Student: One aspartate in a loop of the target, the bacterial phosphocarrier protein HPr, meets both chains of this antibody Fv. Here are the sequences, numbered sequentially along each chain rather than by an antibody scheme.

Target: MSASAEATVLISHEVGLHARPSVKFTKLAKTFSAEVEVALAANGPWFDAKSIVKVMAAKAPKGTMLHIRAKGDGAGEAVDALVELVRRDFDEGADHVRTA

Starting Fv: VH: QVQLQQPGAELVKPGASVKLSCKASGYDFTYYIINWVKQRPGQGLEWIGNIFSYKSRTHYNEKFKNKATLTVDTSSSTAYMQLSSLTSDDSAVYYCANIPLSSSYWGQGTLVTVSA VL: DIVMTQAAPSVPVTPGESVSISCRSSKSLVSFSDKNALYWFLQRPGQSPQLLIYRGSNRASGVPDRFSGSGSGTAFTLRISRVEAEDVGVYYCLQIEDRPLTFGAGTKLELK

In silico complex, binder last:
Amino acid sequence: MSASAEATVLISHEVGLHARPSVKFTKLAKTFSAEVEVALAANGPWFDAKSIVKVMAAKAPKGTMLHIRAKGDGAGEAVDALVELVRRDFDEGADHVRTA
Amino acid sequence: QVQLQQPGAELVKPGASVKLSCKASGYDFTYYIINWVKQRPGQGLEWIGNIFSYKSRTHYNEKFKNKATLTVDTSSSTAYMQLSSLTSDDSAVYYCANIPLSSSYWGQGTLVTVSA
Amino acid sequence: DIVMTQAAPSVPVTPGESVSISCRSSKSLVSFSDKNALYWFLQRPGQSPQLLIYRGSNRASGVPDRFSGSGSGTAFTLRISRVEAEDVGVYYCLQIEDRPLTFGAGTKLELK
């Protein structure tokens, strides 16, 4: 049995991994006890997917191939859920801008 | 806040089965991992397995693989554990628990008593 | 399976004293960076377990600062400074690095 997982996913969302997408991403990552990290390139640097500060600071634009890795119980579940969230454009549809 | 609700007790006969419930409230059940933990009277905690609500993905402790079956009903936000072929060794308190980052949420436990 | 060992089954204490409870794992619990997949729980008499420390050294929300966790790899310590009557119960370590998840056997904190 393995308690690790890794995947990549393309950010298609128009504003990328900005304020609200970052909040949704980190909030979902926090539902898992497994450690979760992300990187904007295969060789890193890796940073904590559960830290809103670090995820927002990355400012990953549309077109970024996001790398996600996890370790510990729930790692596979976390990676799967986060990949799907990114593929759904963070549930923001074509209307990507938050006015408030 | 998050709450996990379990019935307080179940009295069952040897050889029977019992299905224990764990009803979640307080936030979105979709991404819960629900752990099940056994505690015999006066003894320690033993992990049975867990289930991921989103895809009903299960992981079992090998010791319980032929004893416990974990399921979820997402429409009612309820996780279930069925214990089969009950013996006196199955008499214990059974907890359900969700352990996200920095927090833990435990049901109050269900006391299962297996008695002829 | 990762074996979690709490060598002391009980520790007698007088309120106001400080105590340490140890936990060792049969394999390293180091995750990414220097984070450890180790949790500490308190189970008070008649209650469900309550999280005290996550990832080896981080206090859970609402946990007093007299509780602290330390250690890394295979050796971990929970320290309770200025013990209070409410701290009586059984302390468990839990590892979440690999399945099956495994608890230590518990260390009971008792009033003298």
């Amino acid at each position: 049995m393995s308690a690790s997982a890794e995947a990549t996913v393309l950010i298609s969302h128009e504003v990328g991994l900005h304020a609200r997408p970052s909040v949704k991403f980190t909030k979902l990552a926090k539902t898992f006890s497994a450690e979760v990290e992300v990187a904007l390139a295969a060789n890193g640097p890796w940073f904590d997917a559960k830290s809103i500060v670090k995820v927002m600071a990355a400012k990953a634009p549309k077109g970024t191939m996001l790398h996600i890795r996890a370790k510990g119980d729930g790692a596979g579940e976390a990676v799967d859920a986060l990949v799907e969230l990114v593929r759904r454009d963070f549930d923001e549809g074509a209307d990507h801008v938050r006015t408030a | 806040q998050v709450q996990l609700q379990q019935p307080g007790a179940e009295l069952v006969k040897p050889g029977a089965s019992v299905k224990l419930s764990c009803k979640a409230s307080g936030y979105d059940f979709t991404y819960y991992i629900i752990n099940w933990v056994k505690q015999r009277p006066g003894q320690g905690l033993e992990w049975i397995g867990n289930i991921f609500s989103y895809k009903s993905r299960t992981h079992y402790n090998e010791k319980f693989k032929n004893k416990a079956t974990l399921t979820v009903d997402t429409s009612s936000s309820t996780a279930y554990m069925q214990l089969s072929s009950l013996t006196s060794d199955d008499s214990a308190v059974y907890y359900c628990a969700n352990i996200p980052l920095s927090s833990s949420y435990w049901g109050q436990g269900t006391l299962v008593t297996v008695s002829a | 399976d990762i074996v979690m060992t709490q060598a002391a089954p009980s520790v007698p204490v007088t309120p106001g004293e400080s105590v340490s409870i140890s936990c060792r794992s049969s394999k390293s619990l180091v995750s990414f960076s220097d984070k450890n997949a180790l949790y500490w729980f308190l189970q008070r008499p008649g209650q469900s377990p309550q999280l005290l420390i996550y990832r080896g050294s981080n206090r859970a929300s609402g946990v007093p600062d007299r509780f602290s966790g330390s250690g890394s790899g295979t050796a971990f310590t929970l320290r309770i400074s200025r013990v209070e009557a409410e701290d009586v119960g059984v302390y468990y370590c839990l590892q979440i690095e690999d399945r099956p998840l495994t608890f230590g056997a518990g260390t009971k904190l008792e009033l003298k």

What surrounds that aspartate?

Tutor: Target D73 touches heavy N50 and light I96, R99 and L101. Nearby, the heavy chain covers helical target residues such as T31 and E77, while CDR-L1 lies over strands carrying target E35 and K71. All structures and binding effects here are computed estimates, untested by experiment.

Student: How would you categorise heavy L101S?

Tutor: Affinity-enhancing, by prediction. This CDR-H3 residue keeps its backbone hydrogen bond to target K30 and its packing against K30 and K50. Serine adds a hydrogen bond to K50, which may suit these charged neighbours. This variant becomes the reference.

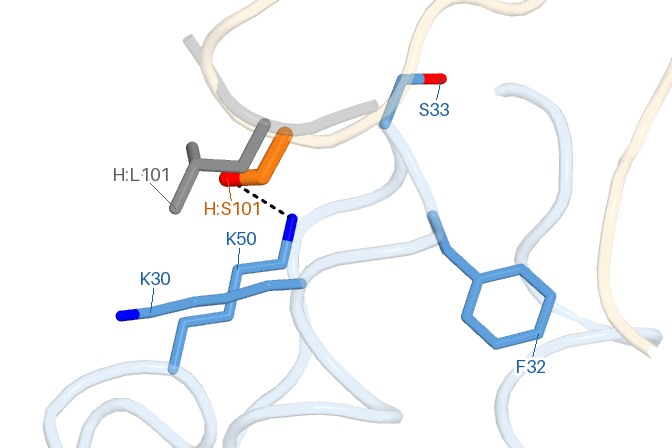
Heavy L101S beside target K30 and K50, with the old side chain gray, the new one orange and target residues blue. The close-ups each come from a single predicted structure, whose polar contacts are dashed; only those that persist from model to model count as bonds in the text.

Student: Is heavy Y54F predicted to be the better binder?

Tutor: No, predicted comparable. Without the hydroxyl, this CDR-H2 ring goes from grazing target E84 to packing against it, while light D98 loses a hydrogen bond to target S2. The reference stays.

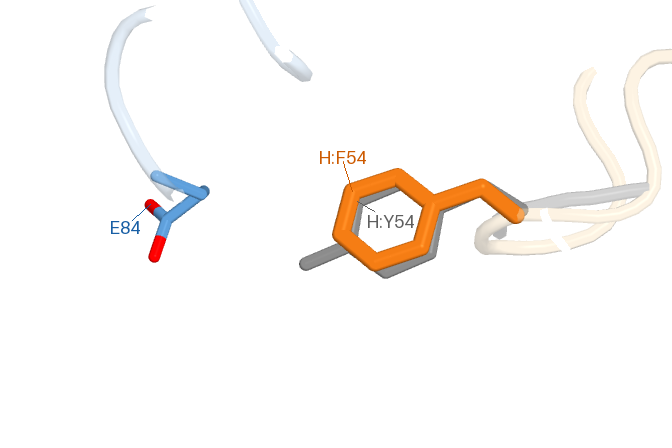
Heavy Y54F beside target E84.

Student: Good or bad for binding: light I96V?

Tutor: Neither, in the model. The shorter CDR-L3 side chain loses contact with target S33, but the backbone hydrogen bond to D73 survives, and light V30 gains one to target K71. The edit is set aside.

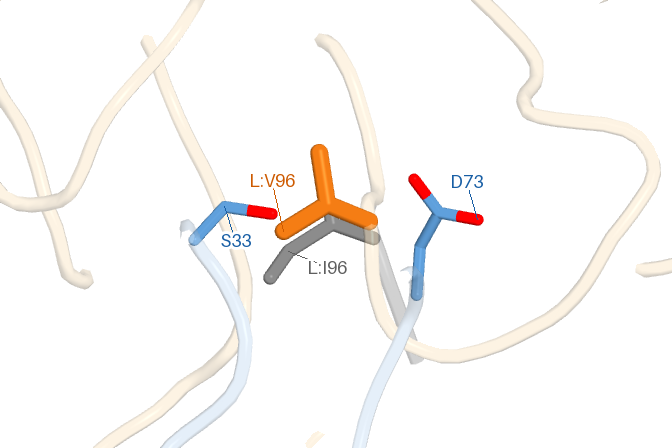
Light I96V with target S33 and D73.

Student: Does light S33Y strengthen binding?

Tutor: No, predicted binding gets weaker. In CDR-L1, tyrosine keeps serine's hydrogen bond to target E37, packs against it and reaches the backbone of W46. Light D98 loses its bond to target S2, but that also happens with heavy Y54F, so the contacts leave the decline unexplained.

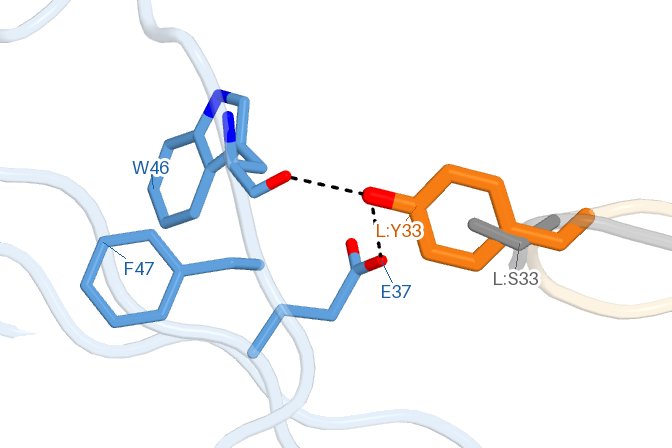
Light S33Y near target E37 and W46.

Student: Would ordering heavy Y54F + light S31A + light A37L + light I96V give me a better binder?

Tutor: Yes, a better one is expected. Heavy F54 packs against target E84, and light V96 keeps isoleucine's contacts. In CDR-L1, A31 settles against target E35 and K71, which serine only brushed, and L37 lightly reaches target S33 through E35, K71 and G72, where alanine had no steady contact. Light R55 gains a salt bridge to target D48, while light K35 loses one to E35.

Y54F and I96V are each neutral alone, so closer nonpolar packing by CDR-L1 may help, but no single edit can take the credit. All four enter the reference.

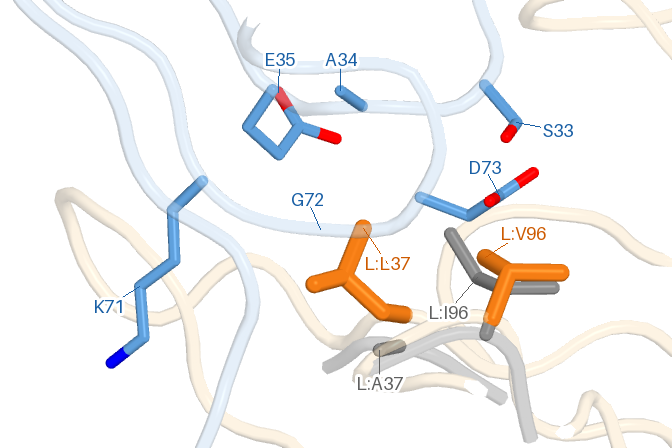
Light I96V and A37L with target S33, E35, K71 and D73.

Student: After heavy S101F, does the Fv bind more or less avidly?

Tutor: Apparently neither; modelled binding looks unchanged. Phenylalanine keeps the contacts with target K30 and K50 and adds a backbone hydrogen bond to target F32. Serine stays, though its earlier advantage over leucine is probably not just a matter of size.

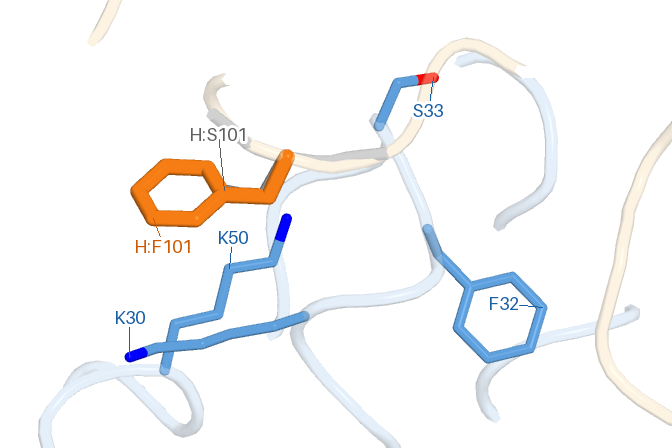
Heavy S101F among target K30, F32 and K50.

Student: Which category does light R99K fall into?

Tutor: Affinity-neutral, as computed. Lysine loses arginine's packing against target D73 but preserves the salt bridge, suggesting that either positive side chain serves at this CDR-L3 position. Arginine remains.

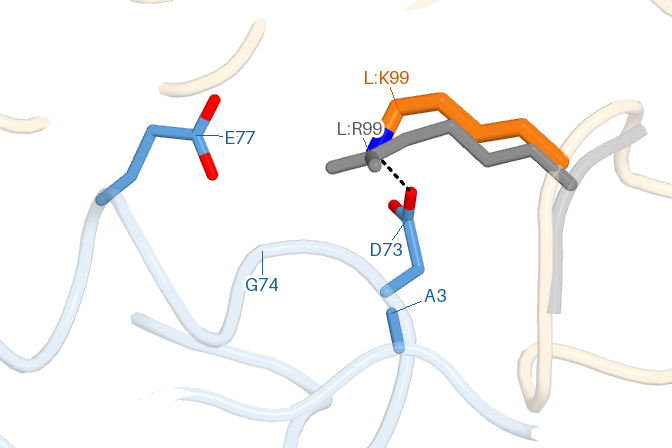
Light R99K beside target D73.

Student: Is light L101H predicted to bind better?

Tutor: No, predicted worse. Leucine in CDR-L3 rests against target D73; histidine does too and adds a hydrogen bond, while light V96 loses contact with target S33. Perhaps burying a polar ring costs more than the new bond repays.

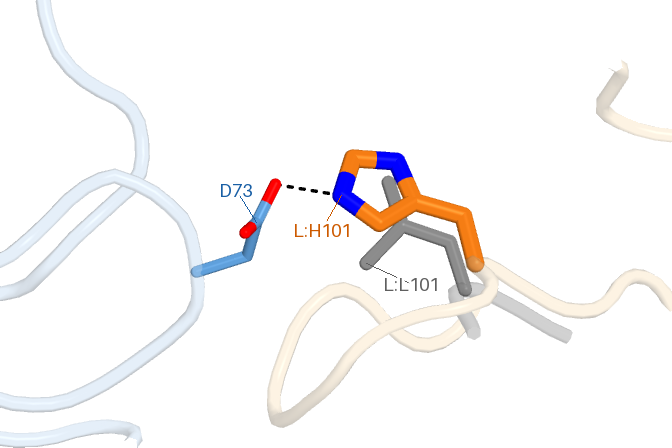
Light L101H against target D73.

Student: Is heavy N35T + heavy F52M + light V30N + light F32L good or bad for binding?

Tutor: Very bad, the model says. Heavy position 35 has no steady target contact either way. Heavy M52 still packs against target F32 and E77, light N30 keeps the backbone bond to target K71, and light L32 covers the same strands as phenylalanine, adding target V36. Losing two flat aromatic rings may spoil the fit, but the contacts barely show it and no edit is isolated.

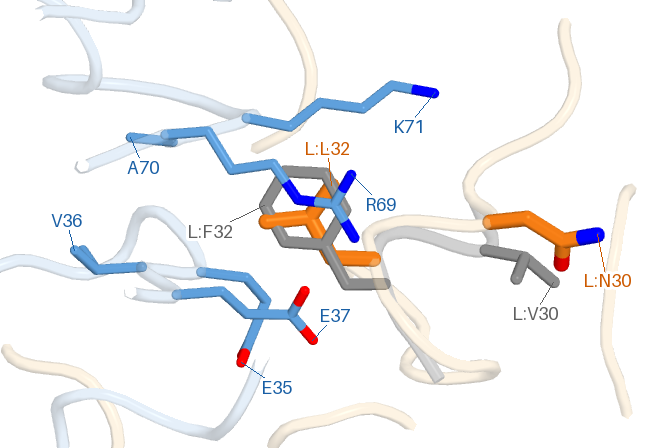
Light F32L and V30N over target E35, E37, R69 and K71.

Student: Does light E97L make binding stronger?

Tutor: No, predicted binding stays about the same. This CDR-L3 residue trades a hydrogen bond to target S2 for packing against S2 and K71, while light V30 loses its bond to K71. The negative charge seems dispensable, but the reference keeps it.

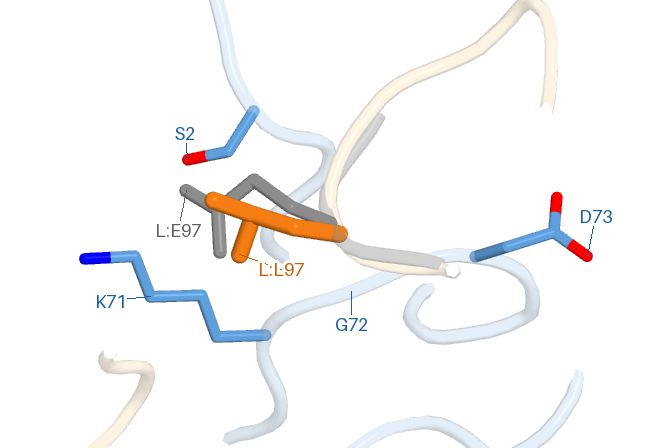
Light E97L near target S2 and K71.

Student: Would I get a better binder by ordering heavy F52K + heavy P100V + light R55I + light R99T?

Tutor: No, a far worse one is expected. Heavy K52 gains a salt bridge to target D73 but leaves target F32, while heavy V100 touches target T31 as proline does. Light I55 gives up salt bridges to target E35 and D48, and light T99 gives up the one to D73. The lost charge pairs and aromatic packing plausibly contribute, in unknown shares.

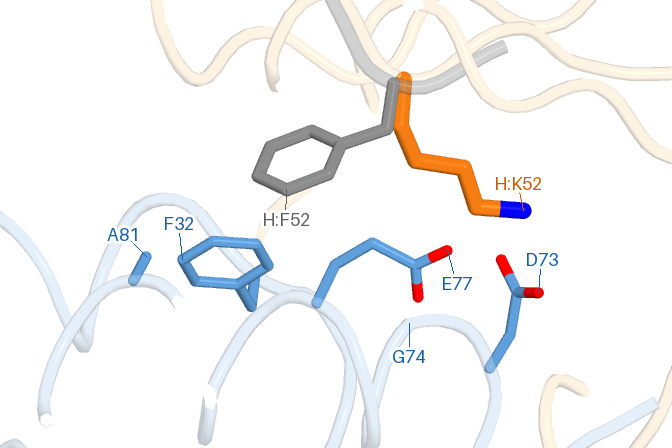
Heavy F52K with target F32, D73 and E77.

Student: With heavy R57H, is binding more or less avid?

Tutor: Apparently neither, in the model. Arginine in CDR-H2 forms salt bridges with target E77 and D80, which histidine only skims. Heavy K55 picks up a bridge to target E84, possibly compensating. The reference is unchanged.

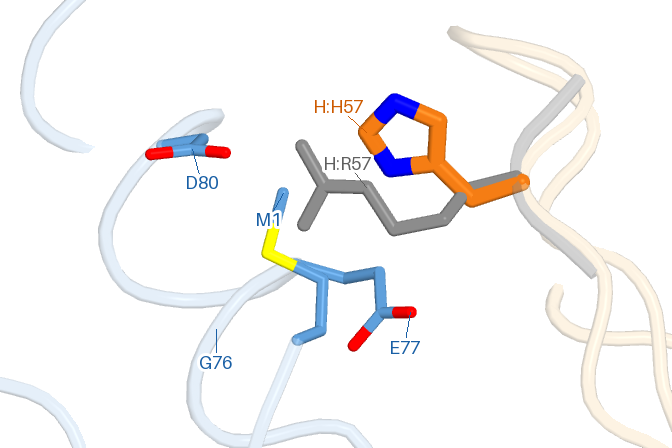
Heavy R57H near target E77 and D80.

Student: How do you categorise the reversal, light V96I?

Tutor: Predicted affinity-neutral. Both residues pack against target S33 and bond to D73 through the backbone, so the extra carbon seems to matter little. Valine stays.

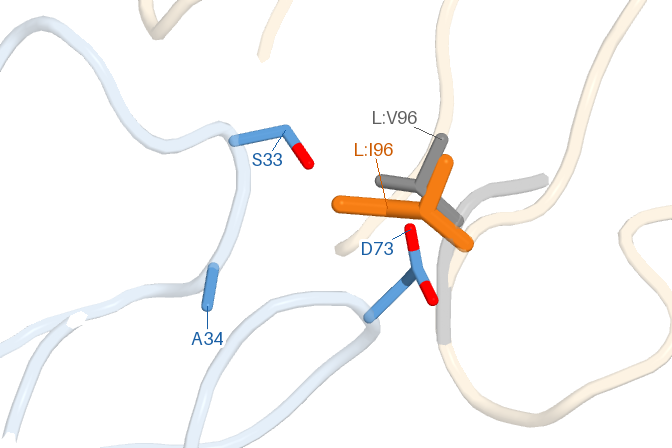
Light V96I beside target S33 and D73.

Student: Is heavy R57K + light F32Q + light L37G + light R55M predicted to be the better binder?

Tutor: No, predicted far worse. Heavy K57 keeps the bridge to target E77 but loses D80. Light Q32 replaces broad packing across the target's strands with hydrogen bonds to E35 and R69. Light G37 has no steady contact, and light M55 loses both salt bridges. Since heavy position 57 tolerates histidine, I suspect the light-chain edits, without being able to separate them.

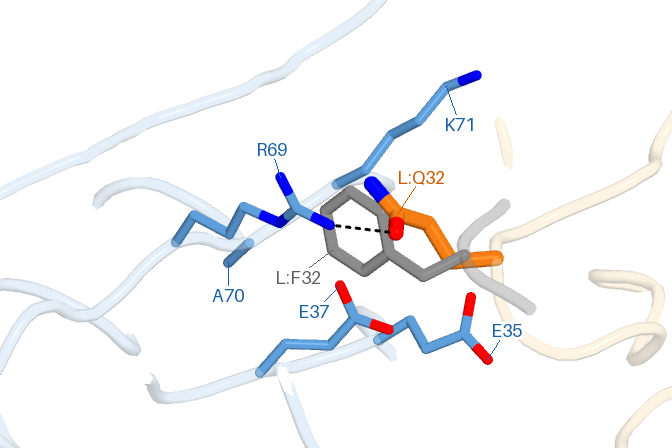
Light F32Q over target E35, E37, R69 and K71.

Student: Light R55Y: good or bad?

Tutor: Bad for predicted binding. Tyrosine in CDR-L2 packs against target E35 and K50, hydrogen-bonds to K50 and the A34 backbone, and removes a positive charge close to K50. Yet it forfeits the salt bridges to E35 and D48. Those seem worth more, consistent with the isoleucine and methionine variants here.

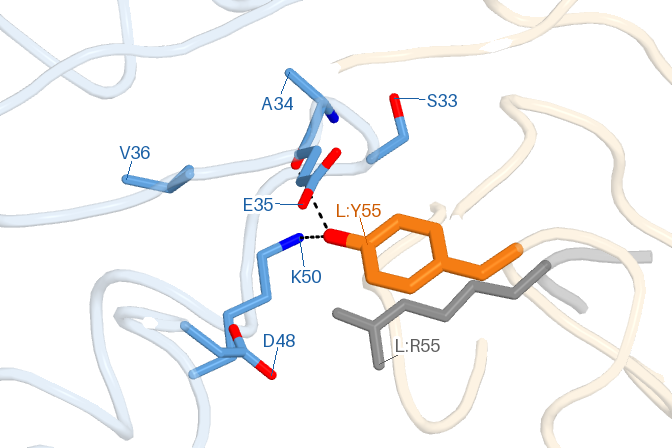
Light R55Y among target A34, E35, D48 and K50.

Student: Does heavy I33A + heavy S53T + heavy S104A + light V96T strengthen binding?

Tutor: No, computed binding stays about level. Heavy A33 loses isoleucine's contact with target F32, and heavy positions 53 and 104 make no steady target contact before or after. Light T96 leaves target S33 but keeps its backbone bond to D73. Heavy R57 loses its bridge to target E77, while heavy F52 and F54 gain packing, perhaps offsetting the losses. None is carried forward.

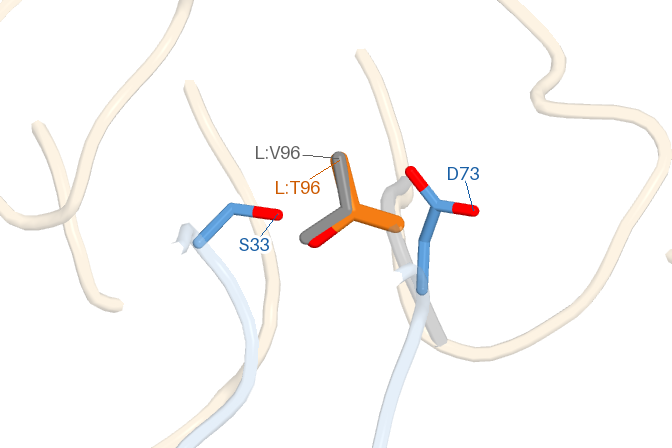
Light V96T with target S33 and D73.

Student: Would ordering heavy I33M give me a better binder?

Tutor: No, an equivalent one, by prediction. Methionine shifts this CDR-H1 contact from target F32 to E77, apparently an even exchange, so isoleucine stays.

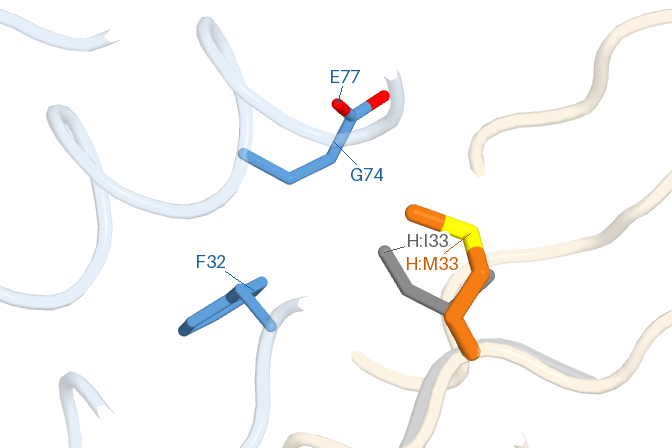
Heavy I33M near target F32 and E77.

Student: Which design comes out best overall?

Tutor: The reference carrying heavy L101S + heavy Y54F + light S31A + light A37L + light I96V. It is predicted to bind far better than the start, with a confidently modelled interface.

Its sequence: VH: QVQLQQPGAELVKPGASVKLSCKASGYDFTYYIINWVKQRPGQGLEWIGNIFSFKSRTHYNEKFKNKATLTVDTSSSTAYMQLSSLTSDDSAVYYCANIPSSSSYWGQGTLVTVSA VL: DIVMTQAAPSVPVTPGESVSISCRSSKSLVAFSDKNLLYWFLQRPGQSPQLLIYRGSNRASGVPDRFSGSGSGTAFTLRISRVEAEDVGVYYCLQVEDRPLTFGAGTKLELK

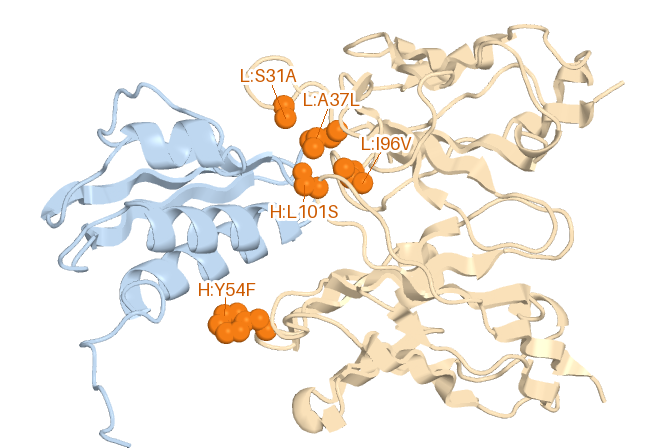
The final complex, with the target pale blue, the binder pale orange and side chains differing from the start as orange spheres.

Student: So what does this target want from a binder?

Tutor: Around target D73, the predictions favor a positive side chain at light 99, leucine over histidine at light 101, and the backbone bond from light 96, whose side chain can vary. They favor arginine at light 55, facing target E35 and D48, and serine over tyrosine at light 33. At heavy 101, beside target K30 and K50, serine is preferred to leucine, and phenylalanine does about as well.

With evidence only from combined edits, they also favor nonpolar A31 and L37 on the light chain, light F32 across the target's strands, and heavy F52 against target F32 and E77. Heavy 33, 54 and 57 and light 97 tolerate the substitutions tried. Avoid stripping aromatic packing and salt bridges together, and don't assume that an extra hydrogen bond improves predicted binding.